# Designing a minibinder against Fusarium Het-6OR

This site asks a binder to satisfy the backbone hydrogen-bonding groups of a strand while covering a surface where nonpolar, polar and acidic side chains lie close together. The target is a Fusarium heterokaryon incompatibility protein (Het-6OR allele), possibly a single domain of it. All structures and outcomes here come from computation, not from an assay.

Target sequence: MSDSKDSRLYAPLDRSRRQIRLVEILSTKPKIVCSLTTVSLDEDTEFSAISYLWGDKGKTESITVNGVEQFVTPSLANALEYAPYHWANAFPERDPKSCRLWADALCINQDDDLEKGHQVQLMKFIYPAAEVVFPCLDIEAPSASVY

Starting 94-residue binder: MTEEELLELKAALREKVLEFSRRYFPGAEPDIFLRREPNEDDPDRPRISITIVLRFGNKDDFDDPDDALEFLEYIRKDLKEELKEIVEEFMRER

Predicted structure:
Amino acid sequence: MSDSKDSRLYAPLDRSRRQIRLVEILSTKPKIVCSLTTVSLDEDTEFSAISYLWGDKGKTESITVNGVEQFVTPSLANALEYAPYHWANAFPERDPKSCRLWADALCINQDDDLEKGHQVQLMKFIYPAAEVVFPCLDIEAPSASVY
Amino acid sequence: MTEEELLELKAALREKVLEFSRRYFPGAEPDIFLRREPNEDDPDRPRISITIVLRFGNKDDFDDPDDALEFLEYIRKDLKEELKEIVEEFMRER
């Protein structure tokens, strides 16, 4: 459909076509700028997945998504910053701009309970289809004296 | 922490991650990246950010899609506790 003029960040997904959203990181300095696009999940869809659960801070980091400011957790911002770097190391022969990422906190409209339920059911297909998975963990360390 | 201390910690964590990965997909060769991050909530206890790179695709790691999700949840739950113990022991010895 050619007529999505609404400024909504999350256009509805077509459940019958197993649609998901993927992230393209456009820049990381001075802040993260990225875009979300909708694709149908199939055998030829190329992407990598970010898996993180252990960062529990508030949404204090500003990023730009499809030209719109969004606030995310520091853990997600860190993952978005470094996953393209790690992806490029894994695939040094590919164009770095071809990296596409999936992260549930950004790719799923968290305010839409029906979409959320469907997307959670799709996770069992999303993660095995990813070329690389990036589990990201944050652990508080005891203080070390480094002078 | 010093670069030498980070390398020692990385080696210890890598061994645990490799041991853990072999239980579930023997062909995996995980990679680990560590960063020390400031902790605004407790500046005296910086965070260690750990990124693990797991590659799928060298073989059929999952025959049943439900197993893939269960496996990833199991990694997140068990791996976190084991890595946390390694980090705590490492820092205690310093």

Initially, binder I48, I50, I52 and L54, on strand 2, pair backbone to backbone with target I139, L137, P135 and V133. Strand 1 rests against target Y82 and H86, while helix 2 runs from target K124 to P142. Each round mutates the best design so far and is compared with it. Mutated positions always belong to the binder.

## Round 1: L79→I

L79, in helix 2, has no consistent contact with the target. The isoleucine variant is a poorer predicted binder and is dropped. It yields no reliable bound structure, so contacts cannot explain the result. A β-branched side chain may suit the helix less well.

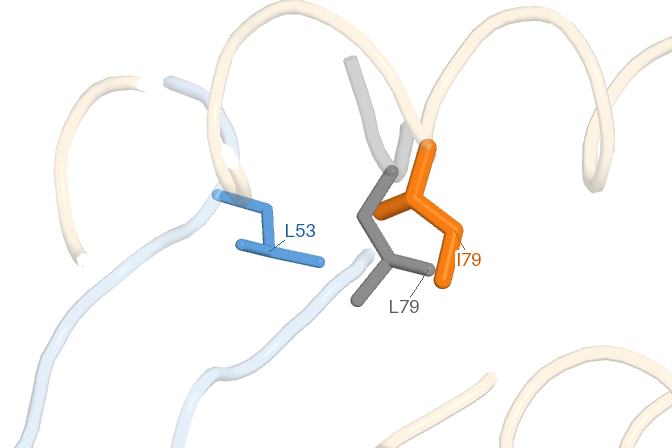
L79→I is shown near target L53, with the old side chain gray, the new one orange and target residues blue. Only one of the repeated predictions is pictured each time, with dashes for its possible hydrogen bonds; the description keeps to bonds found in a majority of the models.

## Round 2: D44→Y

The loop residue D44 only grazes target S143. Tyrosine here is predicted to be neutral and is not kept. The ring finds no lasting partner, which probably explains its lack of effect. Elsewhere, binder M91 gains contact with target A141, and binder R76 leaves target L53.

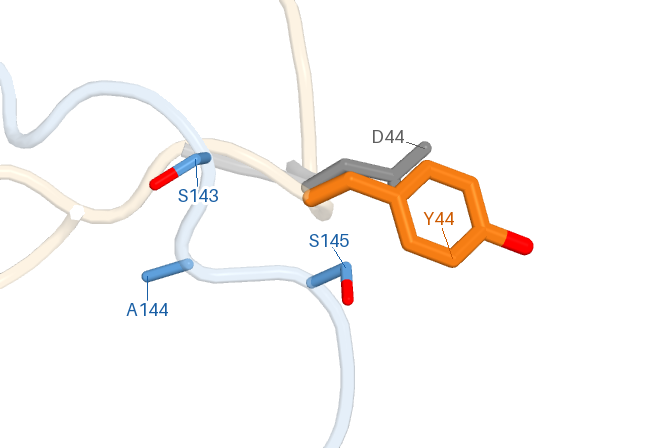
D44→Y is shown with target S143, A144 and S145.

## Round 3: M1→F

At the binder's N-terminus, M1 brushes target V146. Predicted binding is essentially unchanged with phenylalanine, so methionine stays. F1 lies against target P142, but a contact from a potentially mobile chain end may be worth little.

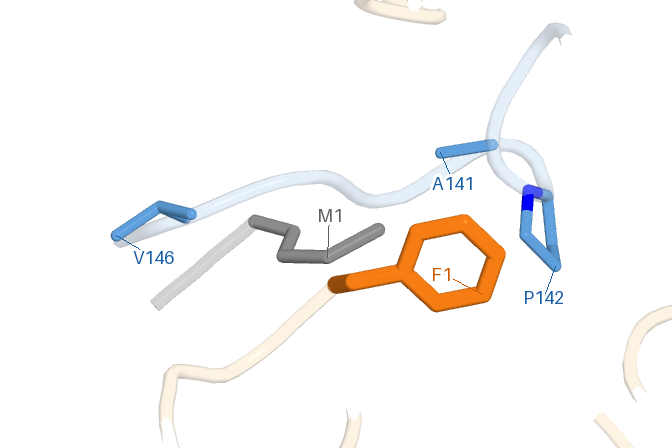
M1→F is shown with target A141, P142 and V146.

## Round 4: I48→F and S49→F

Both positions lie in strand 2. I48 pairs with the backbone of target I139 and touches A141, while S49 hydrogen-bonds to target N78 and D138. The double mutant is a far better predicted binder and becomes the best design so far.

F48 retains isoleucine's contacts, and F49 lies against N78 and D138 in place of the hydrogen bonds. Binder V53 loses touch with target H86. The rings plausibly bury more surface beside the paired strands, although neither mutation can be credited alone.

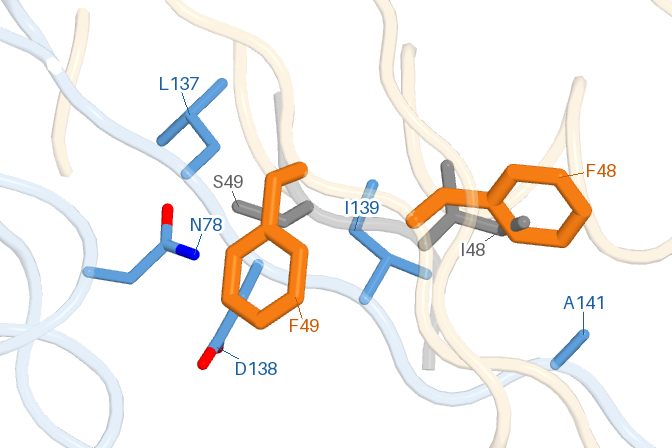
I48→F and S49→F are shown with target N78, L137, D138, I139 and A141.

## Round 5: G57→Y

G57 sits in a loop after strand 2, with no regular target contact. The mutation is predicted to be deleterious and is discarded.

Y57 makes no stable contact either. Binder R45 gains a hydrogen bond to target S143, but binder R35 loses one to target N78, and binder D41 loses its salt bridge to target K57. The effect seems indirect: the loop may need a backbone shape that glycine adopts more easily.

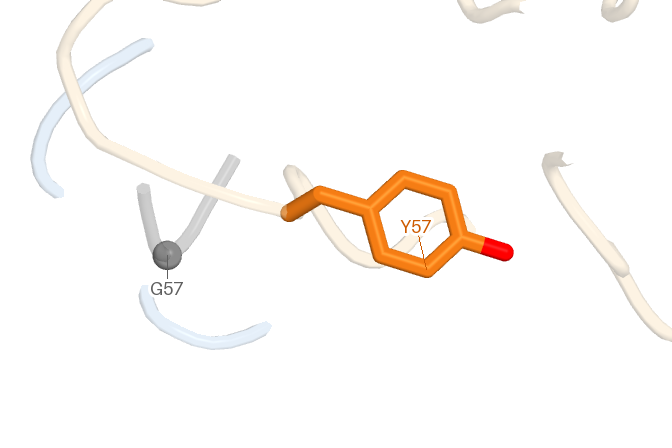
G57→Y is shown with the old binder overlaid on the new pose and no target residue near enough to draw.

## Round 6: D41→E

D41, in a loop, forms a salt bridge with target K57. Lengthening it to glutamate is predicted to be neutral, and aspartate is retained. E41 has no persistent target contact, suggesting that the bridge contributes little and is unlikely to account for the previous round's result.

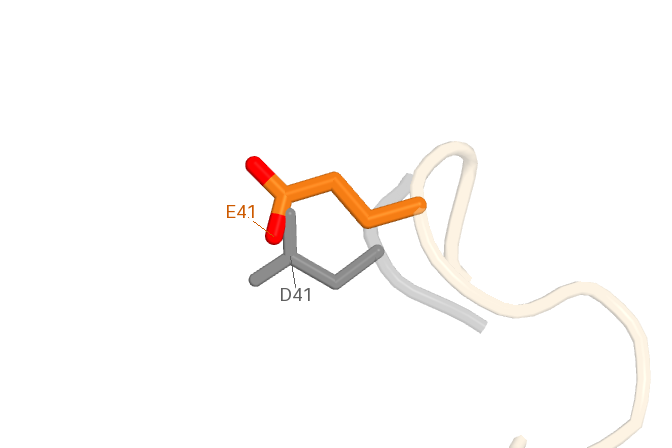
D41→E is shown with the old binder overlaid on the new pose and no target residue within drawing range.

## Round 7: K80→R and R94→L

K80, in helix 2, rests against target L53 and L137, and the terminal R94 skims target S145. Together the mutations make no real difference to predicted binding, and neither is adopted.

R80 keeps L137, gives up L53 and hydrogen-bonds to the backbone of target D138. L94 has no dependable contact. Arginine may simply exchange one modest interaction for another, though the two effects cannot be separated.

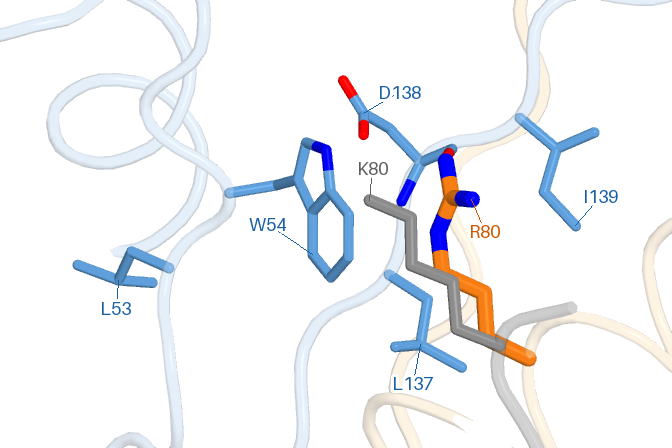
K80→R is shown with target L53, W54, L137, D138 and I139.

## Round 8: M91→Y

Near the end of helix 2, M91 covers target A141 and P142. The tyrosine variant is an equally good predicted binder and is set aside. Y91 covers the same residues, and binder R92 now reaches target Y147. Either side chain appears adequate for this small nonpolar patch.

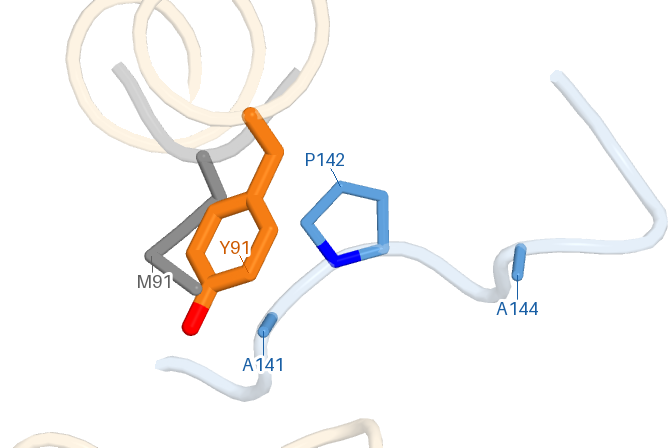
M91→Y is shown with target A141, P142 and A144.

## Round 9: L72→K and R92→A

Both residues are in helix 2. L72 nestles against target Y127 and V133, whereas R92 has no stable partner on the target. This pair is predicted to be strongly deleterious and is rejected.

K72 leaves leucine's partners, forming a salt bridge with target D104 and touching M123. A92 just reaches target A144. Nearby contacts rearrange: binder L69 loses target K124 and Y127, while binder F62, A68 and F71 gain target P128, K124 and V133, respectively. A charge in this hydrophobic cluster is the likelier cause, even with a salt bridge available, but L72→K is not tested alone.

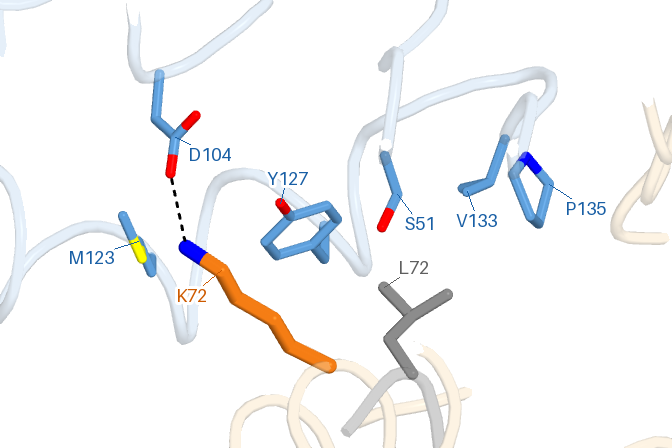
L72→K is shown with target S51, D104, M123, Y127, V133 and P135.

## Round 10: R45→F

The loop residue R45 forms a salt bridge with target E140 and lies along A141, P142 and S143. Phenylalanine gives a better predicted binder, which is carried forward.

F45 rests on A141, and the salt bridge is gone. Binder P46 loses its backbone hydrogen bond to A141, while binder R76 gains a hydrogen bond to target S51. These contacts do not clearly explain the gain. A ring may suit the nonpolar patch better than a flexible, charged chain.

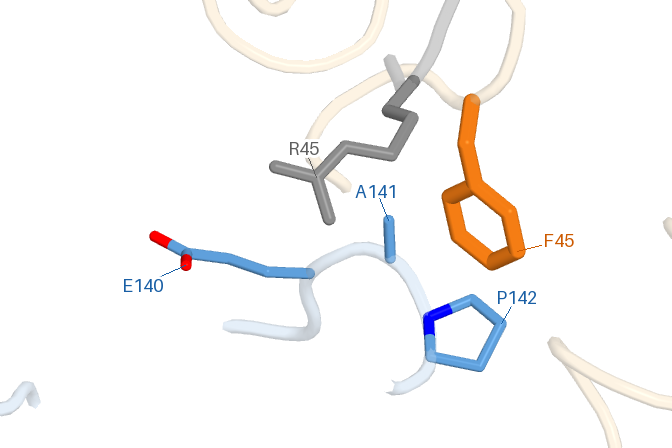
R45→F is shown with target E140, A141 and P142, the old binder overlaid on the new pose.

## Round 11: R76→H

From helix 2, R76 hydrogen-bonds to target S51 and touches Y52 and L53. Histidine is predicted to be beneficial, and this variant becomes the best design so far.

H76 preserves those interactions, adds a hydrogen bond to the S51 backbone and also meets target P135 and L137. Its compact ring seems suited to a spot that offers polar partners amid nonpolar side chains.

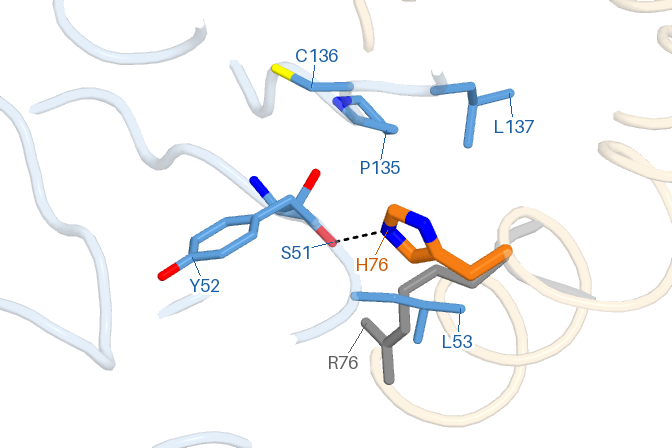
R76→H is shown with target S51, Y52, L53, P135, C136 and L137.

## Round 12: I86→V

I86, in helix 2, does not consistently touch the target. Shortening it to valine is predicted to be neutral, so isoleucine remains. V86 is also outside the interface, and the binder apparently tolerates the missing carbon.

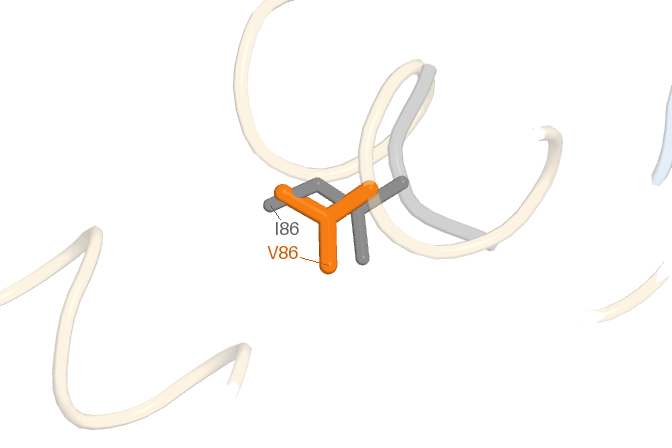
I86→V is shown with no target residue close enough to draw.

## Round 13: I50→V

In strand 2, I50 pairs with the backbone of target L137. The valine variant is neither a better nor a poorer predicted binder and is not taken up.

V50 maintains the pairing, probably because both β-branched residues suit a strand. Binder R47 and K80 lose their packing against target E140 and L137, respectively, without evident cost.

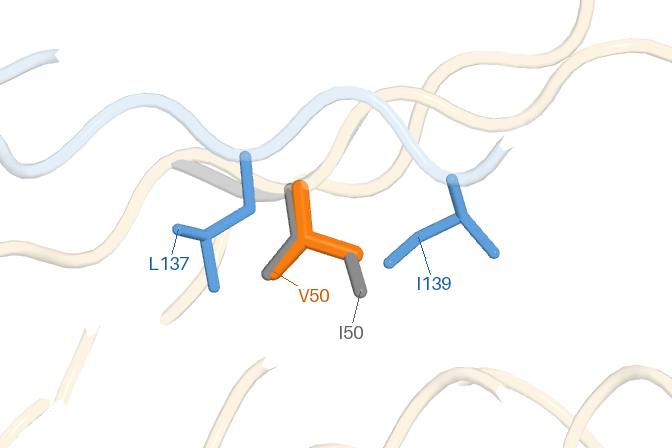
I50→V is shown with target L137 and I139.

## Round 14: F33→I

F33, in strand 1, lies across target Y85, H86 and N89. With isoleucine, predicted binding holds steady, and the mutation is left out. I33 still reaches Y85 and H86 but not N89, and binder F56 loses target P128. Nonpolar cover seems sufficient here without a ring.

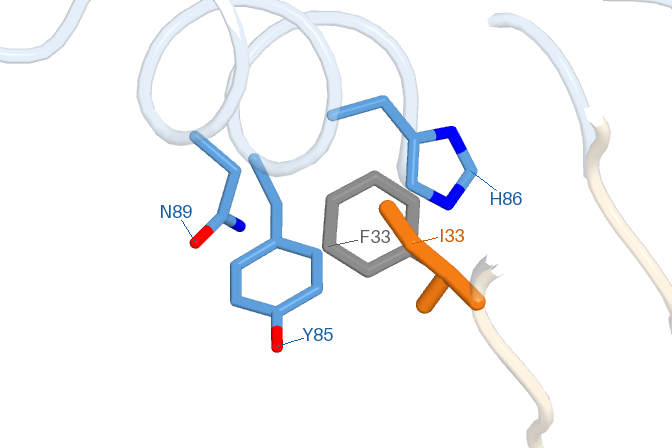
F33→I is shown with target Y85, H86 and N89.

## Round 15: E88→D

E88, in helix 2, leans on target P142. The shorter acid is predicted to be neutral and is not retained. D88 still touches P142, so length probably matters little. New contacts from binder P46, K80 and K84 to target A141, I139 and E140, respectively, bring no net gain.

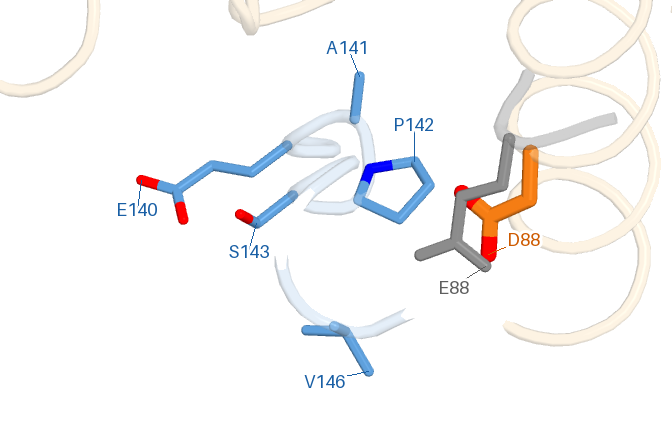
E88→D is shown with target E140, A141, P142, S143 and V146.

## The resulting design

The best design overall comes from round 11 and carries R45→F, I48→F, S49→F and R76→H. It is a far better predicted binder than the starting design, and its interface is modelled with confidence.

Final sequence: MTEEELLELKAALREKVLEFSRRYFPGAEPDIFLRREPNEDDPDFPRFFITIVLRFGNKDDFDDPDDALEFLEYIHKDLKEELKEIVEEFMRER

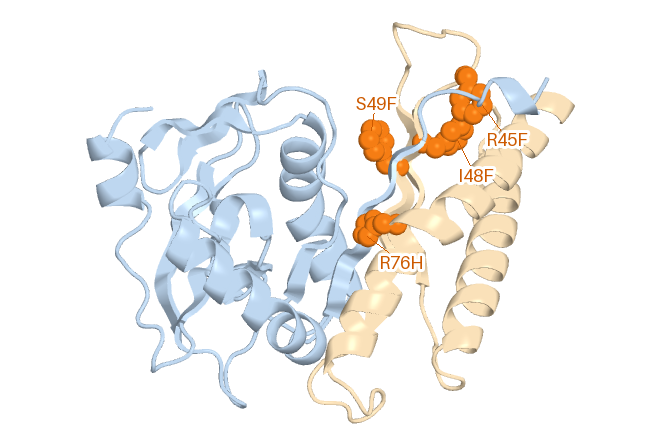
The whole final complex is shown with the target pale blue, the binder pale orange and side chains that differ from the start as orange spheres.

## What this target wants

The predictions favor a binder strand paired with target V133 through I139, using binder positions 48, 50, 52 and 54. Isoleucine or valine serves at 50, and phenylalanines at 48 and 49 are favored as a pair. Beside this strand, they favor phenylalanine at 45 over target A141, and histidine at 76, which hydrogen-bonds to target S51 while packing against its nonpolar neighbors.

Binder F56, L69 and L72 supply hydrophobic cover around target Y127. Binder position 33 accepts phenylalanine or isoleucine against target Y85 and H86.

The predictions argue against tyrosine at binder 57, isoleucine at 79 and, with the caveat of its accompanying mutation, lysine at 72. They give little reason to add bulk at binder 1, 44 or 91, or to protect the salt bridges from binder 41 and 45.